# Editing a helical minibinder against a springtail superoxide dismutase

The target is Cu-Zn superoxide dismutase, isoform X1, from the springtail Folsomia candida. The sequence used may cover just one domain of the protein.

Target sequence: MIPKILVVGILLIHQSQGQPPQQQITKAVACFNIGNEKSGVNGVLEIYQDPSGSAVYITGQISGLQPNTVHGFHVHQFGDVRQGCDSLGGHFNPWNQSHGGPWDYARHVGDLGNIKADATGQATVNIWDSLISLNGVNSIVGRGFAIHEKEDDLGRGSNPESRMNGNSGPRIACGIIGVL

The site is made mostly of loops: D50 to A55, Q97, W103 to R107, and S130 with L131. Strands contribute Y57, W128 and D129.

Starting binder: NEAEMYAFYRRRYKKNVEKYRQYYRKYKSSSDPEERKTYKFLADAYRHHAKQMKKNLDELDREAQQ

Predicted complex (target, then binder):
């Protein structure tokens, strides 16, 4: 039986010999080129980690939406697109919360609310969120964004589906969140 | 429960106000146009989040008075 002092000494020596510098992901990108054959929805979003590490900024343009419409926008659990956007799974929800809006206490980590198309069918995305991250347990890296056909009711609808998915309907385009 | 929700919104309100002030000071002290744009954007974002937390707190206060 190895003495407890020797085991602690081995762990301390192992730690003091250094781990590789912790690699912090500060930038990511998602191209919306999946599941969009019928919708024609497309675009690129860039994702930046706030310098303090406390929030994430998502910016870019989405084109091909119906003019003057509102669409649910979420991070889904998986980066699996072997079955189009359906294999992304549900909203990224590591804390087992109900569906909500981005400012609610009860929300999925992936609940980023809505994007809005202008009169030309283009949505300018500028989302600042303090729950998602590019690092740690709430990391969205390697997962997928999905744009939905309908508006997310932010969990305020009258039916049970509101608190599950916001009644956002089918996914009309998605993109995998890759390290940049 | 309502007490946990209230504590959550208060904690986030205070954190966002602190971040707003931090980036607003950087904005005020910077002379580089690109830095100023970045710091003002960050300050405005944290200010917006703080306003949203305050709105949620006010809603909880109104519900408690019913």
């Amino acid at each position: 039986m190895i003495p407890k002092i020797l085991v602690v000494g081995i762990l301390l020596i192992h730690q003091s010999q250094g781990q590789p510098p912790q690699q912090q992901i500060t930038k990511a990108v998602a191209c919306f080129n999946i599941g969009n054959e019928k919708s024609g929805v497309n675009g690129v979003l860039e994702i930046y980690q706030d310098p303090s590490g406390s929030a994430v900024y998502i910016t870019g343009q989405i084109s091909g939406l119906q003019p003057n419409t509102v669409h649910g926008f979420h991070v889904h659990q998986f980066g699996d697109v072997r079955q189009g956007c359906d294999s992304l799974g549900g909203h990224f929800n590591p804390w087992n919360q109900s569906h909500g809006g981005p400012w609610d206490y009860a929300r999925h980590v992936g609940d980023l609310g809505n994007i809005k198309a202008d009169a030309t069918g283009q949505a300018t995305v500028n989302i600042w969120d303090s729950l998602i991250s590019l690092n740690g347990v709430n990391s969205i890296v390697g997962r997928g964004f999905a744009i939905h056909e309908k508006e997310d009711d932010l969990g305020r609808g009258s039916n049970p589906e509101s608190r599950m998915n916001g009644n956002s309907g089918p996914r009309i385009a998605c993109g995998i969140i890759g390290v940049l | 429960n309502e007490a946990e929700m209230y504590a959550f919104y208060r904690r986030r309100y205070k954190k966002n106000v602190e971040k707003y002030r931090q980036y607003y000071r950087k904005y005020k002290s910077s002379s580089d146009p690109e830095e100023r744009k970045t710091y003002k954007f960050l300050a405005d974002a944290y200010r917006h989040h703080a306003k949203q937390m305050k709105k949620n707190l006010d809603e909880l206060d109104r519900e408690a008075q019913q």

This 66-residue minibinder has two main helices and begins without a reliably predicted position on the target. All structures and outcomes here are predictions, with no binding experiment behind them. Each mutant is built on, and compared with, the baseline, meaning the best design so far.

## Mutant 1: Y to K at position 23

A flexible cation replaces an aromatic ring on helix 1, where no contacts can yet be assigned. Predicted affinity decreases relative to the baseline, and the edit is dropped. The mutant has no reliable placement either, so contacts cannot explain the loss.

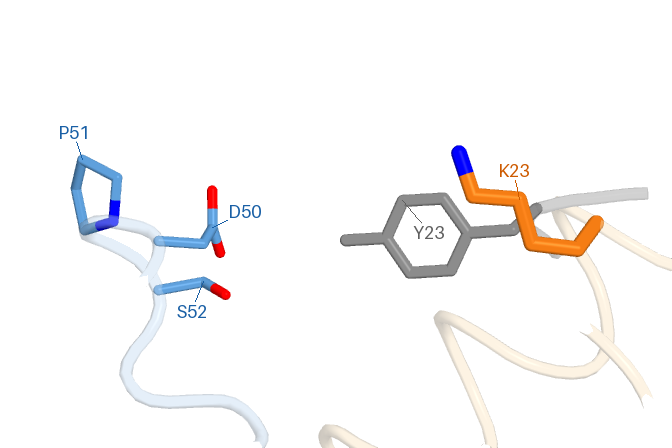
Y to K at binder position 23, with the old side chain gray, the new one orange, and target D50, P51 and S52 blue. Throughout, dashed lines are the polar contacts of just the one model drawn; only those that persist from model to model count as bonds in the text.

## Mutant 2: M to S at position 5, Y to F at 23, H to L at 49

Two edits fall on helix 1 and the last on helix 2, all at residues with unknown partners. The computed verdict is a loss. The binder remains unplaced, and no single edit can be blamed.

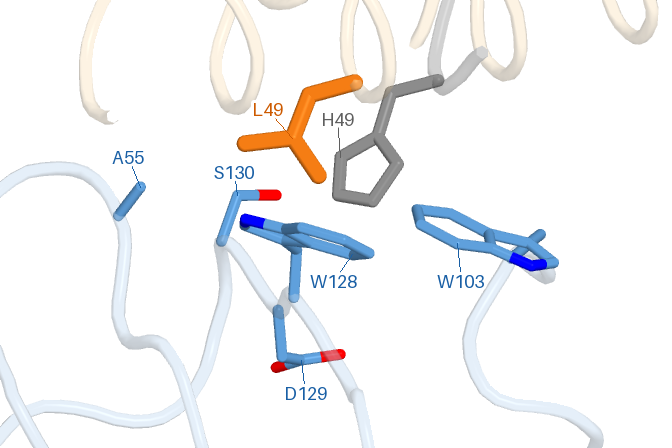
H to L at binder position 49, with target A55, W103, W128, D129 and S130.

## Mutant 3: K to M at position 19

This edit removes a positive charge from helix 1, again without known contacts. Predicted binding is steady. No dependable pose emerges, and the starting design remains the baseline.

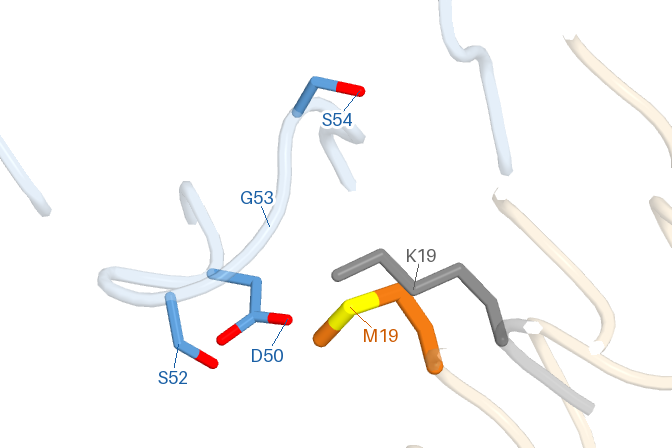
K to M at binder position 19, with target D50, S52, G53 and S54.

## Mutant 4: F to T at position 8, L to F at 42, H to L at 49

Helix 1 loses a ring, while helix 2 gains a phenyl ring and trades histidine for leucine. None of the old residues has assignable contacts. Predicted affinity increases greatly, and all three edits enter the baseline.

The binder now has a well-defined pose. Its T8 rests on target Y105, its F42 lies against target Q49, D50 and P51, and its L49 nestles among target A55, W103, W128, D129 and S130. Leucine plausibly suits the two tryptophans better than polar histidine does. Yet it also appears in mutant 2, which loses, so credit belongs to the combination.

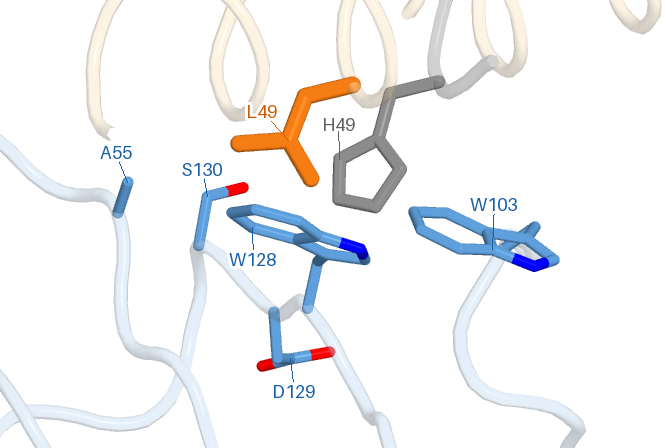
H to L at binder position 49, with target A55, W103, W128, D129 and S130.

## Mutant 5: Y to M at position 23, F to I at 42, N to V at 56

Binder Y23 hydrogen-bonds to target D50 and S52, binder F42 covers target Q49 to P51, and binder N56, on helix 2, hydrogen-bonds to the backbone of target W103. The computed verdict is a large loss. The pose becomes uncertain, perhaps because aliphatic side chains reproduce neither the hydrogen bonds nor the flat ring.

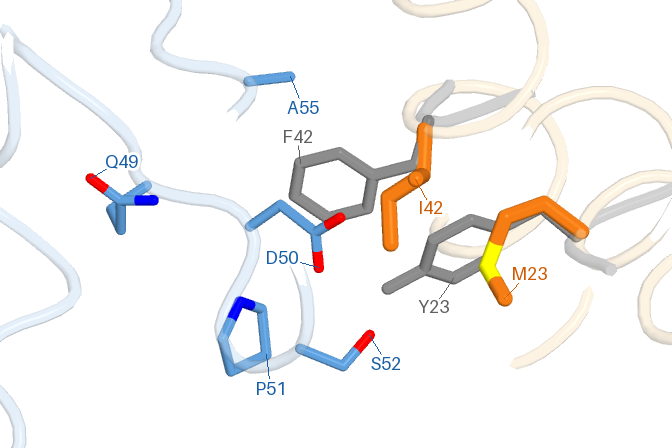
F to I at binder position 42 and Y to M at 23, laid onto the earlier pose, with target Q49, D50, P51, S52 and A55.

## Mutant 6: E to Q at position 4

Binder E4, on helix 1, only grazes target Y105. With its charge removed, predicted binding is steady, and the baseline stands. Glutamine grazes the same ring, suggesting that this charge matters little.

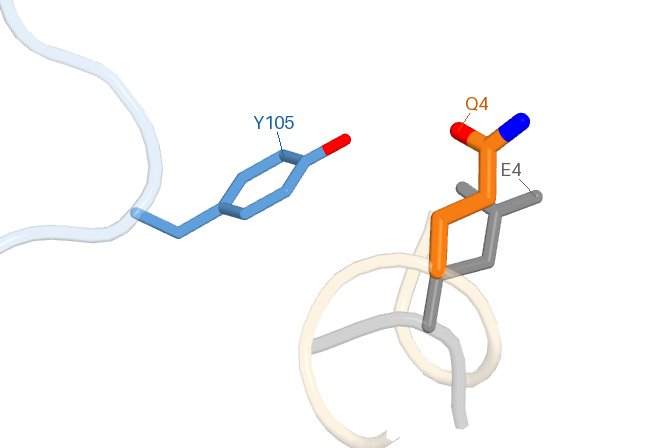
E to Q at binder position 4, with target Y105.

## Mutant 7: Y to F at position 9

Binder Y9, on helix 1, leans on target Y105 and hydrogen-bonds to its backbone. Without the hydroxyl, predicted affinity increases greatly, and F9 joins the baseline.

The pose shifts, and F9 lies against target W103, D104 and Y105. Binder E2 gains a hydrogen bond to target Y105, binder M5 reaches target Q97 and A106, and binder T8 loses its contact. The hydroxyl may have held the helix in a poorer arrangement: a hydrogen bond can cost more in packing and desolvation than it returns.

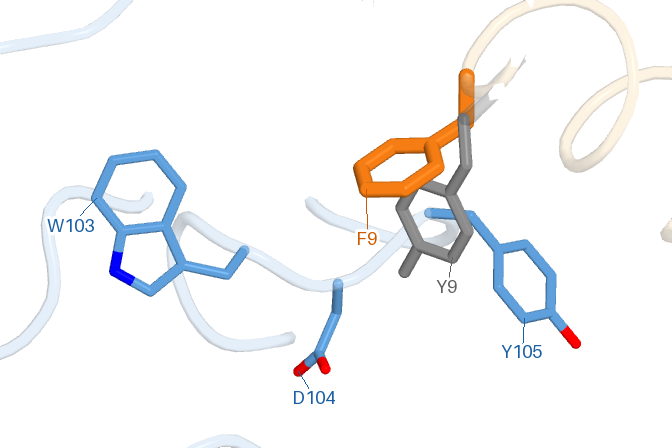
Y to F at binder position 9, with the old binder laid onto the new pose beside target W103, D104 and Y105.

## Mutant 8: E to L at position 2

Near the start of helix 1, binder E2 both touches and hydrogen-bonds to target Y105. The computed verdict on leucine is a loss, so E2 stays.

Leucine finds no lasting partner. Binder T8 regains target Y105, but binder M5 loses target Q97 and A106, and binder F9 loses target W103. The glutamate probably helps position this end of the helix.

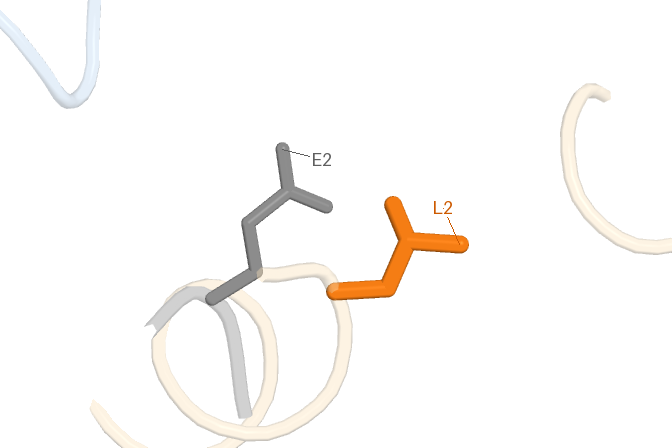
E to L at binder position 2, with the old binder laid onto the new pose and no target residue near enough to draw.

## Mutant 9: F to L at position 9, R to K at 12, L to F at 60

Binder F9 spans target W103 to Y105, and binder L60, on helix 2, also meets Y105. Binder R12, on helix 1, hydrogen-bonds to target S130 and touches L131, close to the target's like-charged R107. Predicted binding is much worsened.

Binder L9 and F60 hold no steady contacts, and K12 only brushes target L131. Binder N16, F42 and N56 lose their links to target S130, W128 and D104, respectively. The interface seems to loosen broadly, though the edits' effects cannot be separated.

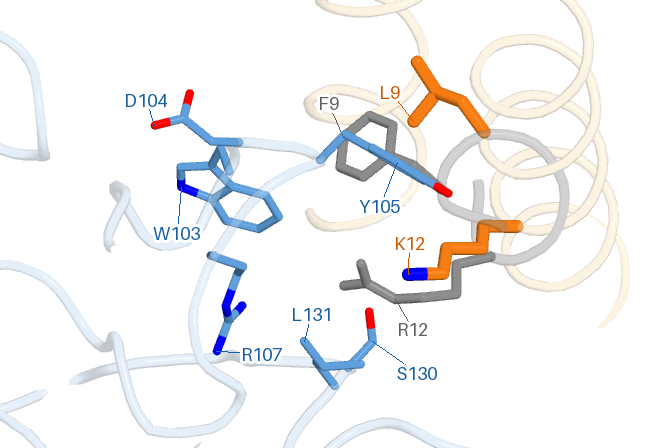
R to K at binder position 12 and F to L at 9, with target W103, D104, Y105, R107, S130 and L131.

## Mutant 10: Y to K at position 23, F to M at 41, H to Q at 48

Binder Y23 hydrogen-bonds to target D50 and S52. On helix 2, F41 and H48 both meet target W128, and F41 also reaches target Y57. Predicted affinity decreases sharply. No reliable pose survives, possibly because three rigid rings give way to flexible chains at once.

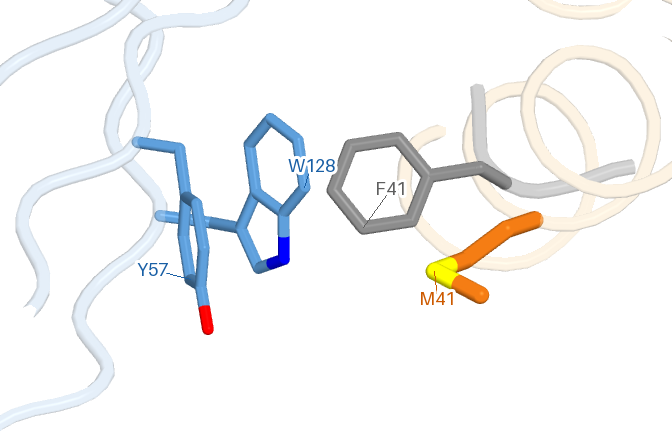
F to M at binder position 41, laid onto the earlier pose, with target Y57 and W128.

## Mutant 11: F to E at position 42

In the current baseline, binder F42 sits against target D50 and W128. The computed verdict on glutamate is a large loss, and the binder's placement becomes uncertain. This lone edit probably does two kinds of harm, removing aromatic packing and bringing a negative charge toward an aspartate.

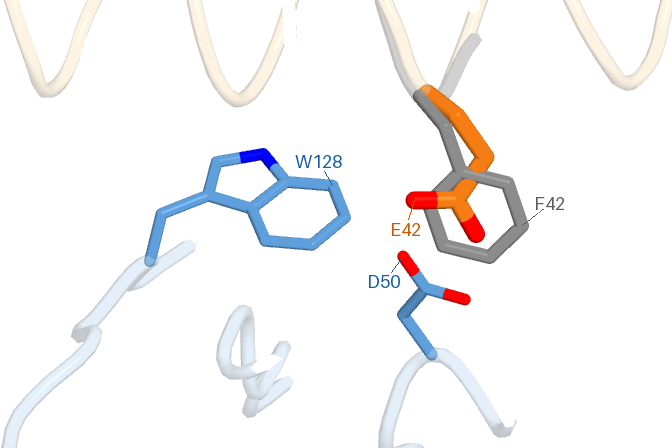
F to E at binder position 42, laid onto the earlier pose, with target D50 and W128.

## Mutant 12: R to W at position 12, F to Y at 42, Q to Y at 52

Binder R12 contacts target S130 and L131, binder F42 meets target D50 and W128, and binder Q52, on helix 2, touches target W103. Predicted binding is much worsened, with no dependable pose. Each replacement is larger, so crowding is a plausible cause.

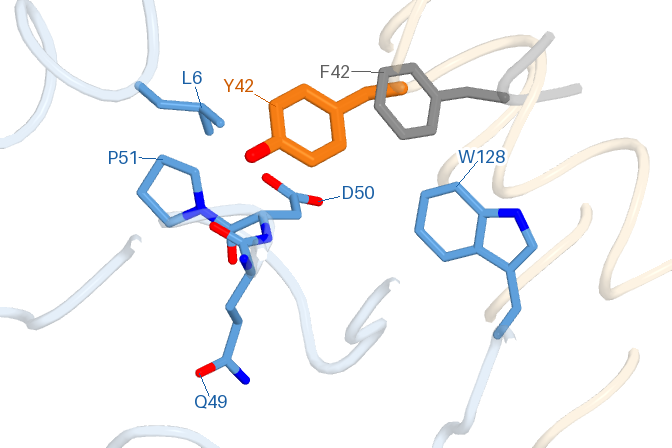
F to Y at binder position 42, with target L6, Q49, D50, P51 and W128.

## Mutant 13: Y to G at position 23, F to Y at 42, M to L at 53

Binder Y23 and F42 both contact target D50, while M53 on helix 2 skims target W103 and S130. Predicted affinity decreases sharply, and the pose is again unresolved. Losing Y23's hydrogen bonds may contribute. Tyrosine at 42 is also suspect after two failures, but neither isolates it.

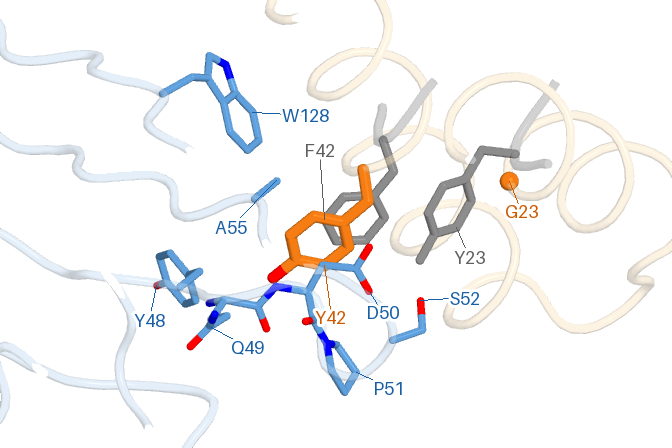
F to Y at binder position 42 and Y to G at 23, with target Y48, Q49, D50, P51, S52, A55 and W128.

## Mutant 14: M to F at position 5

Binder M5 lies against target Q97, Y105 and A106. The computed verdict on phenylalanine is neutral, so M5 stays. The ring keeps only the Q97 contact, suggesting that methionine's wider reach is dispensable.

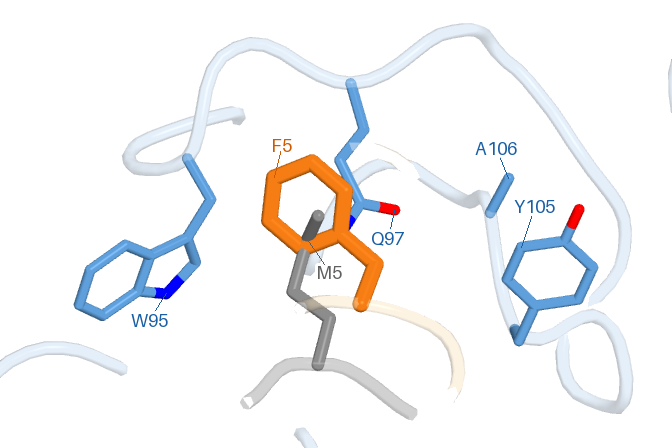
M to F at binder position 5, with target W95, Q97, Y105 and A106.

## Mutant 15: A to G at position 45

Binder A45, on helix 2, presses against target W128. With its methyl group removed, predicted binding is improved, and G45 enters the baseline.

Glycine makes only glancing contact with W128 and usually destabilizes helices, so the gain has no obvious explanation in the contacts. One possibility is that the extra room lets the tryptophan fit better among neighboring binder side chains.

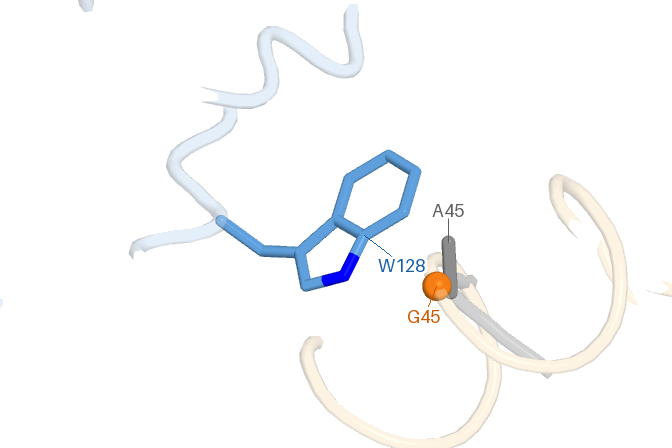
A to G at binder position 45, with target W128.

## Mutant 16: M to Y at position 5

Binder M5 still touches target Q97, Y105 and A106. With tyrosine, predicted affinity is maintained, and the baseline is unchanged. The new residue touches and hydrogen-bonds to Q97 but leaves the other two. Since phenylalanine is also neutral, that bond appears to add little.

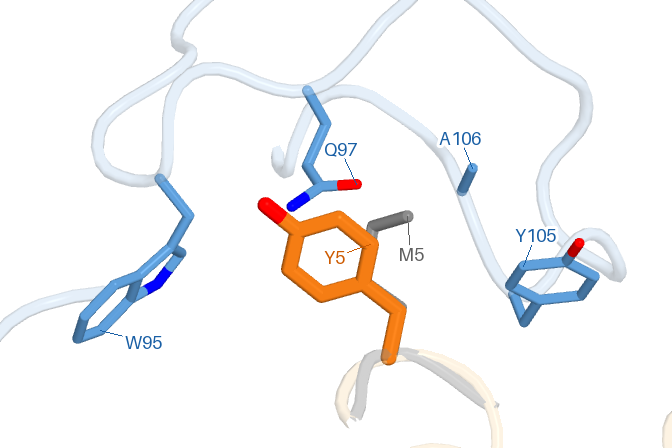
M to Y at binder position 5, with target W95, Q97, Y105 and A106.

## Mutant 17: K to M at position 19

Binder K19 now hydrogen-bonds to both the side chain and backbone of target S52. Predicted binding is steady with methionine, and K19 is kept. Methionine rests on target S52 and G53, while binder Y23 loses its bond to S52. New packing may offset the lost polar contacts.

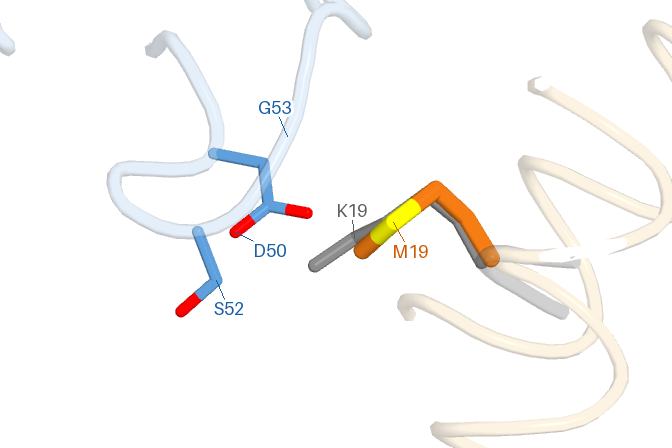
K to M at binder position 19, with target D50, S52 and G53.

## Mutant 18: R to M at position 12, F to L at 41, Y to M at 46

Binder R12 hydrogen-bonds to target S130, and binder F41 meets target Y57 and W128. On helix 2, Y46 hydrogen-bonds to target D50 and the backbone of S54 and A55. The computed verdict is a large loss.

Binder M12 touches target S130 and L131, binder L41 keeps only target Y57, and binder M46 meets target A55 and W128. Binder E2 also leaves target Y105, while binder K19 loses its bond to the target S52 backbone and touches S54. Nonpolar contact apparently cannot replace all the lost hydrogen bonds and rings, even with the charge near target R107 removed.

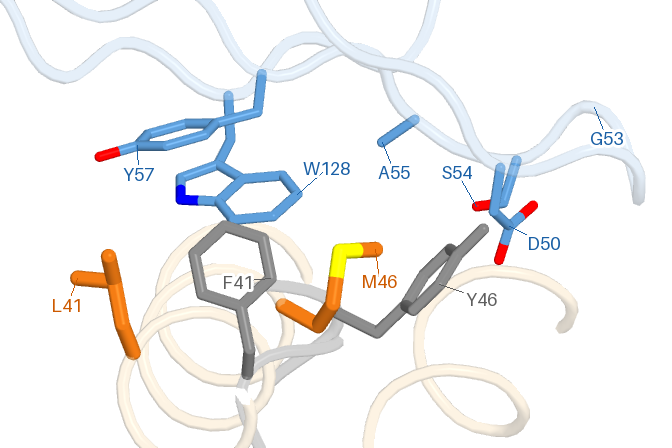
Y to M at binder position 46 and F to L at 41, with target D50, G53, S54, A55, Y57 and W128.

## The resulting design

The best predicted design is mutant 15. It carries F to T at position 8, Y to F at 9, L to F at 42, A to G at 45 and H to L at 49, and is expected to bind far better than the start.

Final binder: NEAEMYATFRRRYKKNVEKYRQYYRKYKSSSDPEERKTYKFFADGYRHLAKQMKKNLDELDREAQQ

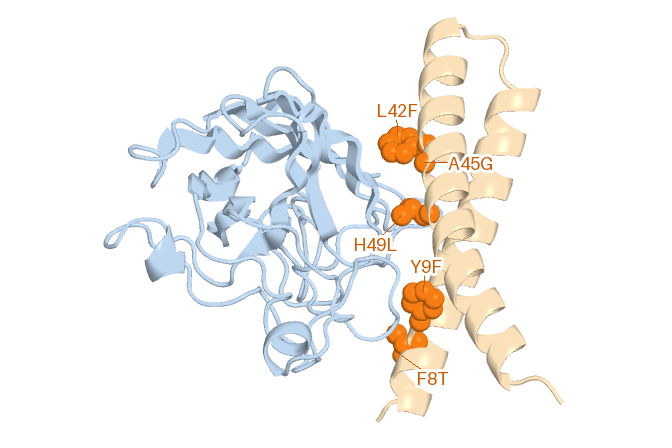
The whole final complex, with the target pale blue, the binder pale orange, and side chains that differ from the start as orange spheres.

## What this target wants from a binder

The predictions favor a largely nonpolar surface around target W128, built from binder F41, F42, H48 and L49, with glycine preferred to alanine at 45. Binder L49, Q52 and M53 extend the packing to target W103. Against the target's W103 to Y105 stretch, the models prefer phenylalanine at binder position 9, supported by a hydrogen-bonding glutamate at 2.

Polar groups complete the modelled interface. Binder Y23 and Y46 bond to the target's D50 to A55 loop, binder R12 and N16 to target S130, and binder N56 to target W103 and D104. Most of these roles rest on contacts or combined edits, so they are less certain than the preferences at 2, 9, 42 and 45.

Binder positions 4, 5 and 19 tolerate the single edits tried. The predictions argue against glutamate at 42, tyrosine at 9, leucine at 2 and lysine at 23, and against replacing several established interface residues at once.